Researcher: The target is a LytTR family transcriptional regulator DNA-binding domain-containing protein from Paenibacillus.

Target sequence: MILTCVKIHDRDGSDSDFVEISLYDVNYIDLWQPTKSRECCPAYHTSTGSYIGLRTLKDISKAYAKYGFKSYDRSTVINENMIKQTETDDRGSKVFFDDGSFVRIRTKL

Starting nanobody: QLQLVESGGGLVQAGGSMRLSCAASRNIEDYLMGWHRQAPGKQRELVAKILFGLAFYADSVKGRFTISRDNTKNTVYLQMNSLKVEDTAVYYCAAKNAFTGEDYWGQGTQVTVSS

Modeller: All structures and binding changes here are computed rather than measured, reflecting how a prediction rates each variant's interface.

Researcher: Numbering sequentially along each chain, what does binder Leu54 to Tyr do? This CDR2 leucine rests against the target's Val6 and Phe18.

Modeller: It is expected to help, and becomes the baseline. Tyrosine keeps target Val6 and trades Phe18 for Arg11 and Ile52, so its ring probably spans this patch better.

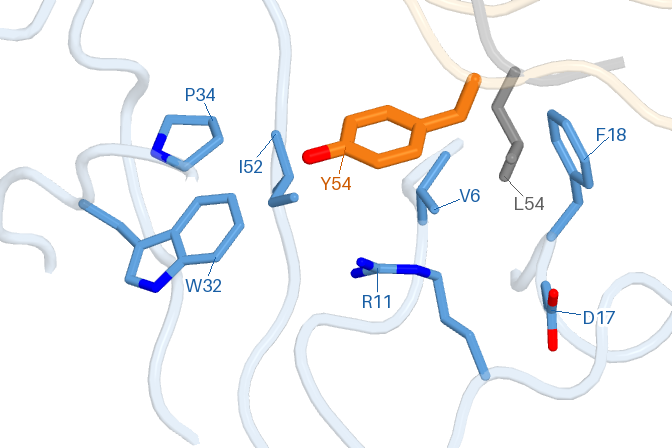
Binder Leu54 to Tyr, with the old side chain gray, the new one orange and target residues including Val6, Arg11 and Ile52 blue. In every panel, a dashed line is a polar contact in that particular model; the text goes by what most predictions agree on, which may be fewer bonds.

Researcher: What about Glu29 to Asn in CDR1, where the glutamate only grazes target Leu54?

Modeller: The variant ranks higher and is carried forward. Asparagine makes the same marginal contact, so the contacts don't explain the gain.

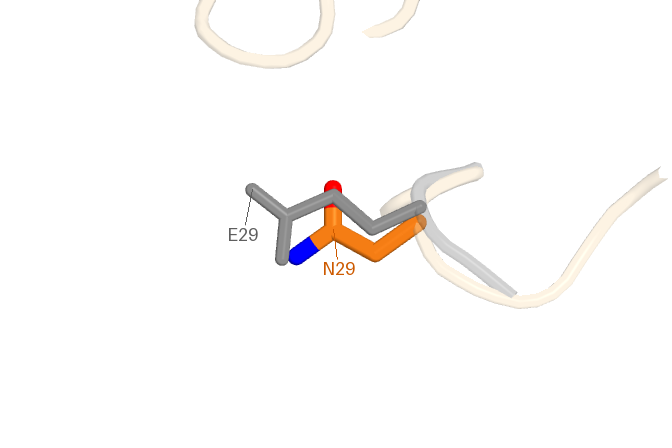
Binder Glu29 to Asn, with no target residue near enough to draw.

Researcher: Its neighbour Asp30 forms a salt bridge with target Arg55. How does Asp30 to Phe fare?

Modeller: It ranks far lower, and the baseline stays. The binder cannot be placed reliably, plausibly because phenylalanine has no charge to pair with the arginine.

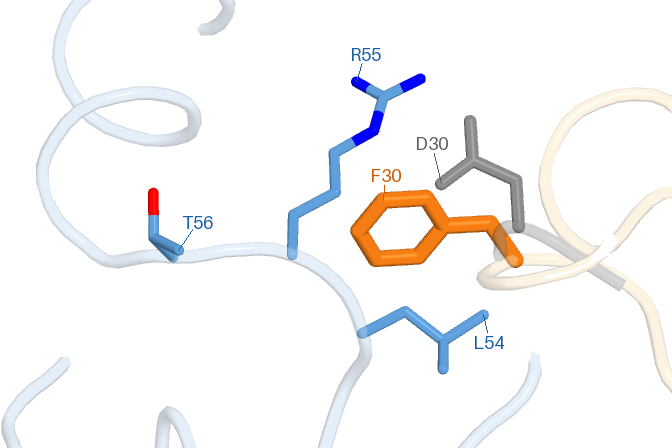
Binder Asp30 to Phe, overlaid on the baseline pose near target Leu54, Arg55 and Thr56.

Researcher: In CDR3, Ala98 makes a backbone-to-backbone hydrogen bond with target Thr4. What happens with Ala98 to Val?

Modeller: This substitution is expected to help and is kept. The hydrogen bond survives, and valine adds packing against target Thr4 and Leu54, likely filling space that alanine leaves open.

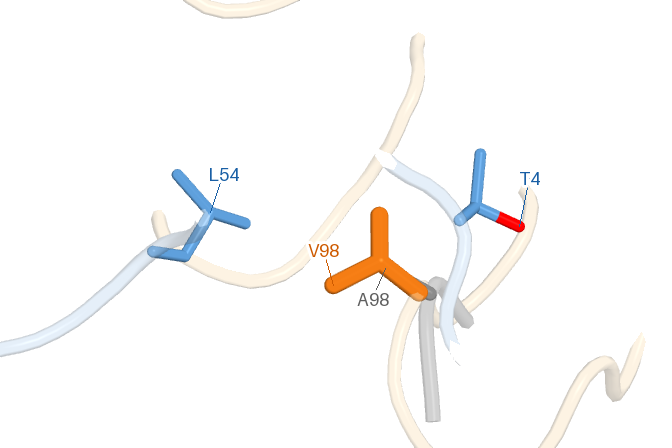
Binder Ala98 to Val beside target Thr4 and Leu54.

Researcher: And Asp30 to Tyr, again replacing the partner of target Arg55?

Modeller: That is expected to hurt badly, so Asp30 remains. No dependable binding arrangement emerges, suggesting that a hydroxyl on a bulky ring cannot stand in for the carboxylate.

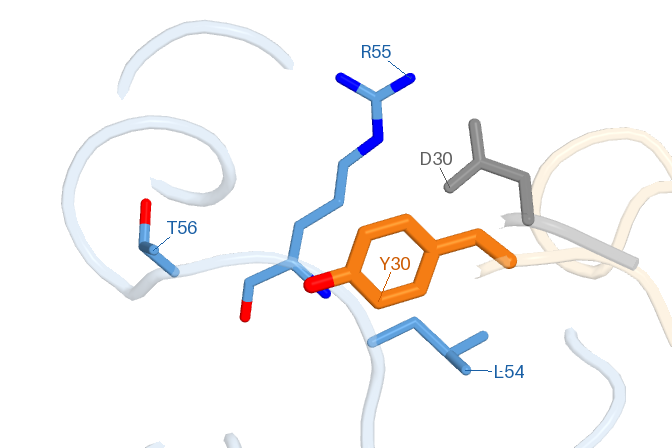
Binder Asp30 to Tyr beside target Leu54, Arg55 and Thr56.

Researcher: In the baseline, CDR2's Phe52 lies against target Val6, Ile52, Gly53 and Leu54. What does Phe52 to Ala do?

Modeller: It ranks higher and becomes the baseline. Alanine touches only target Ile52, but the binder's Tyr54 now leaves that isoleucine, settles against target Asp17 and Phe18, and hydrogen-bonds to Asp17. Removing one ring may let the nearby one sit better.

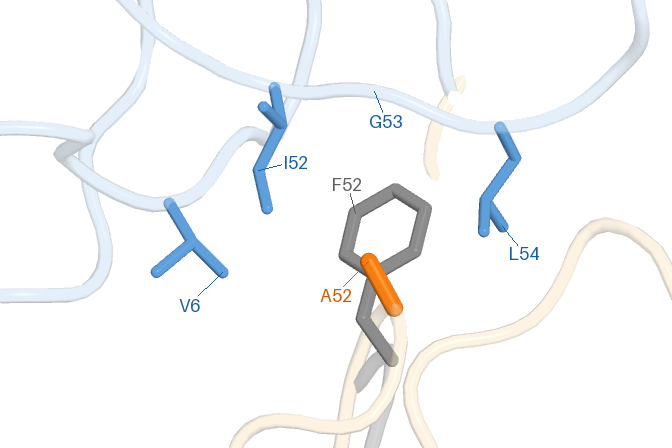
Binder Phe52 to Ala among target Val6, Ile52, Gly53 and Leu54.

Researcher: So Tyr54 now contacts target Val6, Arg11, Asp17 and Phe18. How about Tyr54 to Trp?

Modeller: The variant ranks lower, and tyrosine stays. Tryptophan keeps target Val6 and Arg11 but exchanges Asp17 and Phe18 for Trp32, Pro34 and Ile52, while binder Ala52 loses its contact. The new packing apparently fails to repay those losses, which include the hydrogen bond.

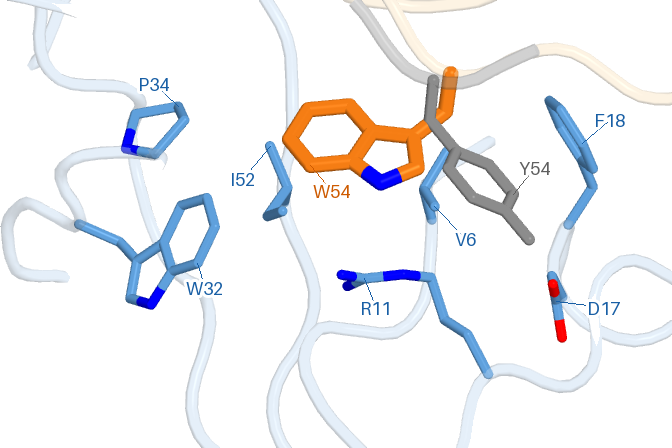
Binder Tyr54 to Trp among target Val6, Arg11, Asp17, Phe18, Trp32, Pro34 and Ile52.

Researcher: And Tyr54 to His, on that same patch?

Modeller: It is expected to hurt severely and is dropped. The predicted placement is uncertain, but the smaller, more polar ring may be unable to cover target Val6 and Phe18 while reaching Asp17.

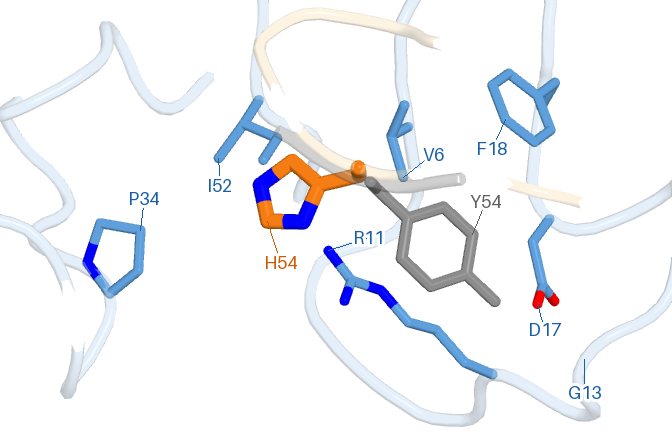
Binder Tyr54 to His, overlaid on the baseline pose near target Val6, Arg11, Asp17 and Phe18.

Researcher: Also in CDR2, Phe56 sits against target Ser14, Asp15 and Phe18. What comes of Phe56 to His?

Modeller: It ranks far below the baseline, which is retained. There is no trustworthy complex to inspect, though histidine is probably too polar to replace a phenyl ring against target Phe18.

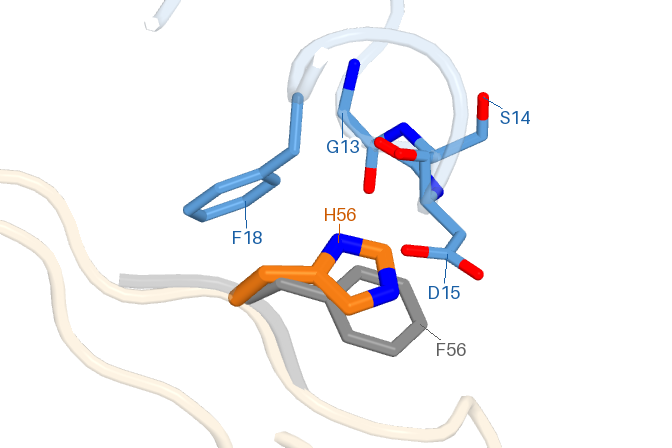
Binder Phe56 to His, overlaid on the baseline pose near target Ser14, Asp15 and Phe18.

Researcher: CDR3's Phe99 currently touches target Met1, Leu3 and Arg55. What about Phe99 to Arg?

Modeller: This is expected to hurt greatly and isn't adopted. The binder shifts, with the arginine forming a salt bridge to target Asp10. Binder Tyr54 switches its hydrogen bond from target Asp17 to Arg11 and picks up Trp32 and Pro34, while binder Leu51 and Ala52 lose target Cys5 and Ile52, respectively. A positive charge likely suits the original site poorly, as that site is hydrophobic and already borders an arginine.

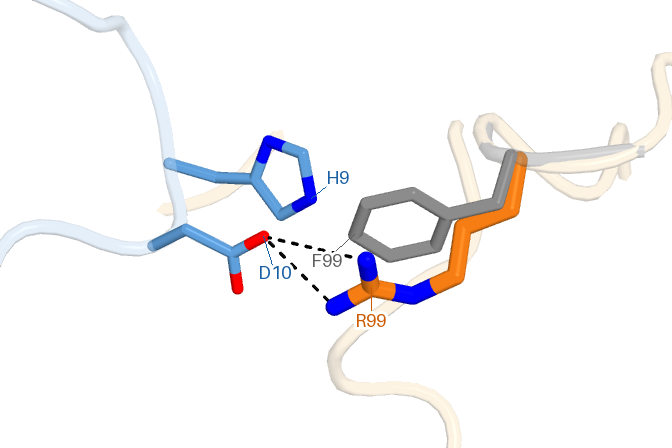
Binder Phe99 to Arg near target His9 and Asp10, with the earlier binder overlaid on the new pose.

Researcher: Back at the binder ring beside target Ser14, Asp15 and Phe18, what does Phe56 to Asn do?

Modeller: It ranks far lower, leaving the baseline unchanged. The binder's position is again in doubt. Asparagine, like histidine, is smaller and more polar than phenylalanine, which suggests this spot needs a broad nonpolar face.

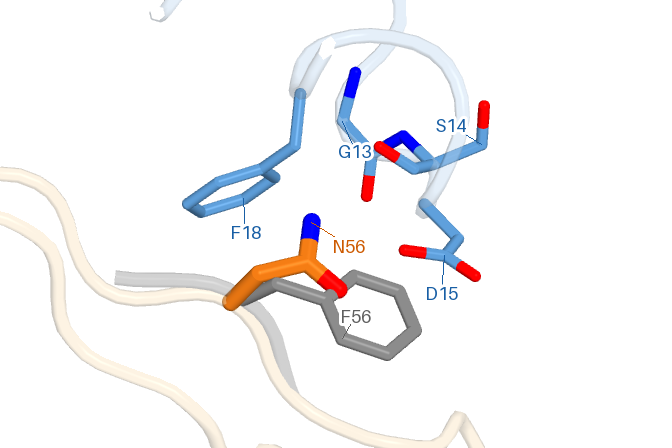
Binder Phe56 to Asn, overlaid on the baseline pose near target Gly13, Ser14, Asp15 and Phe18.

Researcher: How does Phe99 to Val fare, replacing the ring against target Met1, Leu3 and Arg55?

Modeller: It ranks much lower, so Phe99 stays. Valine reaches only target Met1, and binder Leu51 and Ala52 again lose target Cys5 and Ile52. Being hydrophobic seems insufficient without reach.

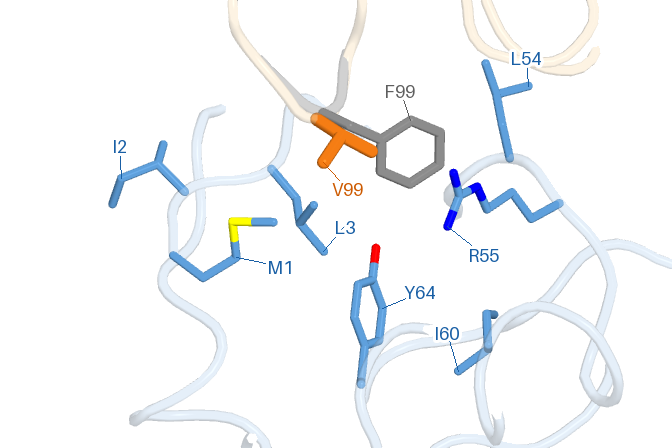
Binder Phe99 to Val near target Met1, Leu3, Arg55 and Tyr64.

Researcher: CDR2's Lys49 forms a salt bridge with target Asp15 and leans on Phe18. What happens with Lys49 to Met?

Modeller: The substitution is expected to hurt badly, and lysine is retained. The complex cannot be modelled with confidence. Methionine resembles lysine's greasy stem but lacks its charge, so the missing salt bridge is the likely cause.

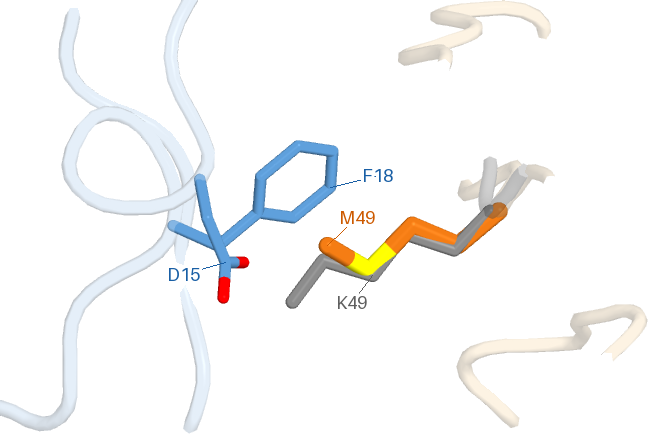
Binder Lys49 to Met, overlaid on the baseline pose near target Asp15 and Phe18.

Researcher: What about Asp30 to Ile, at the salt bridge to target Arg55?

Modeller: This variant ranks far lower and is set aside. Its placement is unreliable too. An aliphatic side chain fares as poorly here as the aromatic ones, pointing to the lost negative charge as the shared problem, though added bulk may contribute.

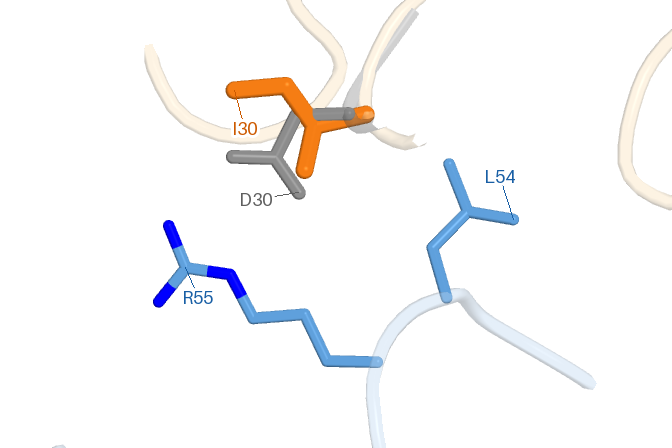
Binder Asp30 to Ile, overlaid on the baseline pose near target Leu54 and Arg55.

Researcher: And Phe99 to Glu, putting an acid where the ring meets target Met1, Leu3 and Arg55?

Modeller: It is expected to hurt, though less than arginine or valine, and the baseline holds. Glutamate keeps target Met1 and Leu3, forms a salt bridge with Arg55, and both touches and hydrogen-bonds to Tyr64. Binder Asp30 also gains packing against target Arg55. These interactions may only partly offset the cost of placing a charge among hydrophobic residues.

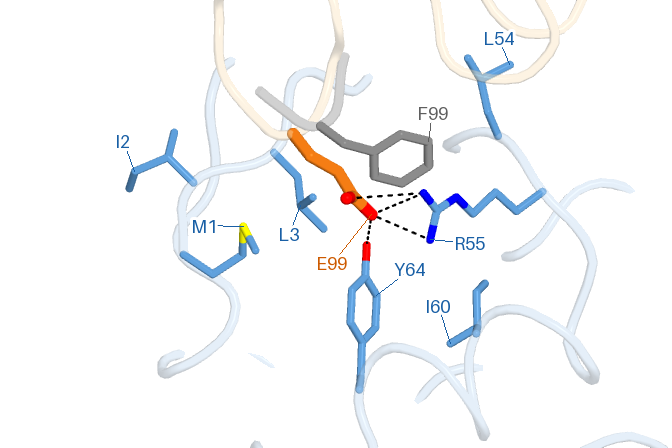
Binder Phe99 to Glu near target Met1, Leu3, Arg55 and Tyr64.

Researcher: Binder Ala52 touches just target Ile52. What comes of Ala52 to Lys?

Modeller: It ranks about the same, so alanine stays. Lysine forms a salt bridge with target Glu39 and lies against Cys41 and Leu54, while binder Phe99 picks up target Ile60. But binder Tyr54 returns to target Ile52, giving up Phe18, Asp17 and the hydrogen bond. The gains and losses plausibly cancel.

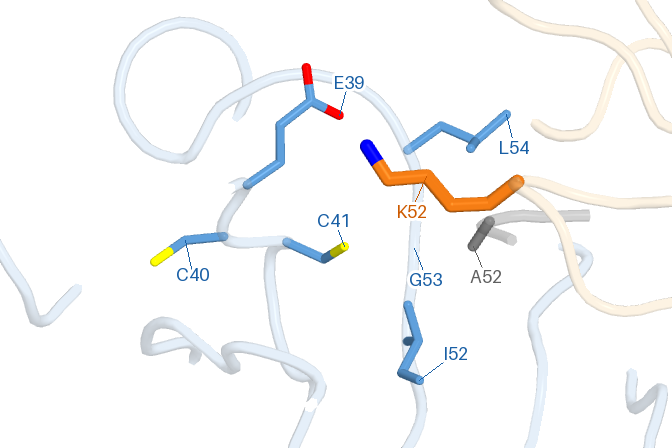
Binder Ala52 to Lys near target Glu39, Cys41, Ile52 and Leu54.

Researcher: Which variant is best overall?

Modeller: The one combining Glu29 to Asn, Phe52 to Ala, Leu54 to Tyr and Ala98 to Val. It ranks far higher than the start, and its interface is predicted with confidence.

Final nanobody: QLQLVESGGGLVQAGGSMRLSCAASRNINDYLMGWHRQAPGKQRELVAKILAGYAFYADSVKGRFTISRDNTKNTVYLQMNSLKVEDTAVYYCAAKNVFTGEDYWGQGTQVTVSS

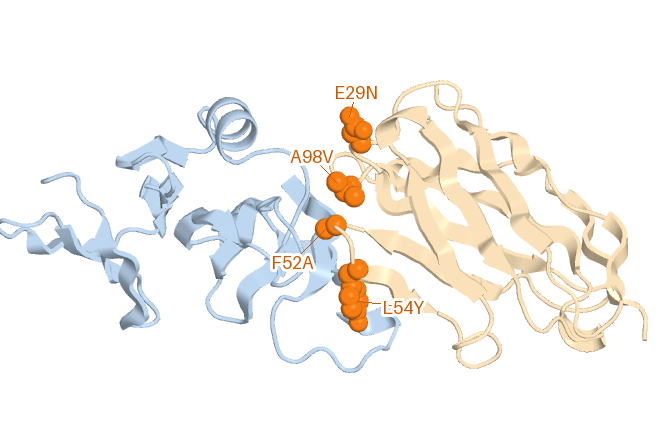
The whole final complex, with the target pale blue, the binder pale orange and the side chains that differ from the start as orange spheres.

Researcher: What does this target want from a binder?

Modeller: The predictions favor hydrophobic packing flanked by matched charges. On the binder, that means Asp30 facing target Arg55, Lys49 facing target Asp15, and large nonpolar rings at 56, against target Phe18, and at 99, against target Met1 and Leu3. Binder Leu32 and Leu51 also cover target Phe18, and binder Lys96 pairs with target Glu20, though no variant tests those positions.

They also favor tyrosine at binder position 54, where it can both pack and hydrogen-bond to target Asp17, with a small residue at 52 apparently leaving it room. Valine at 98 adds packing while preserving the backbone hydrogen bond, and asparagine outranks glutamate at 29 for no evident reason. The changes to avoid are uncharged replacements at 30 and 49, histidine or tryptophan at 54, smaller polar residues at 56, and short or charged ones at 99.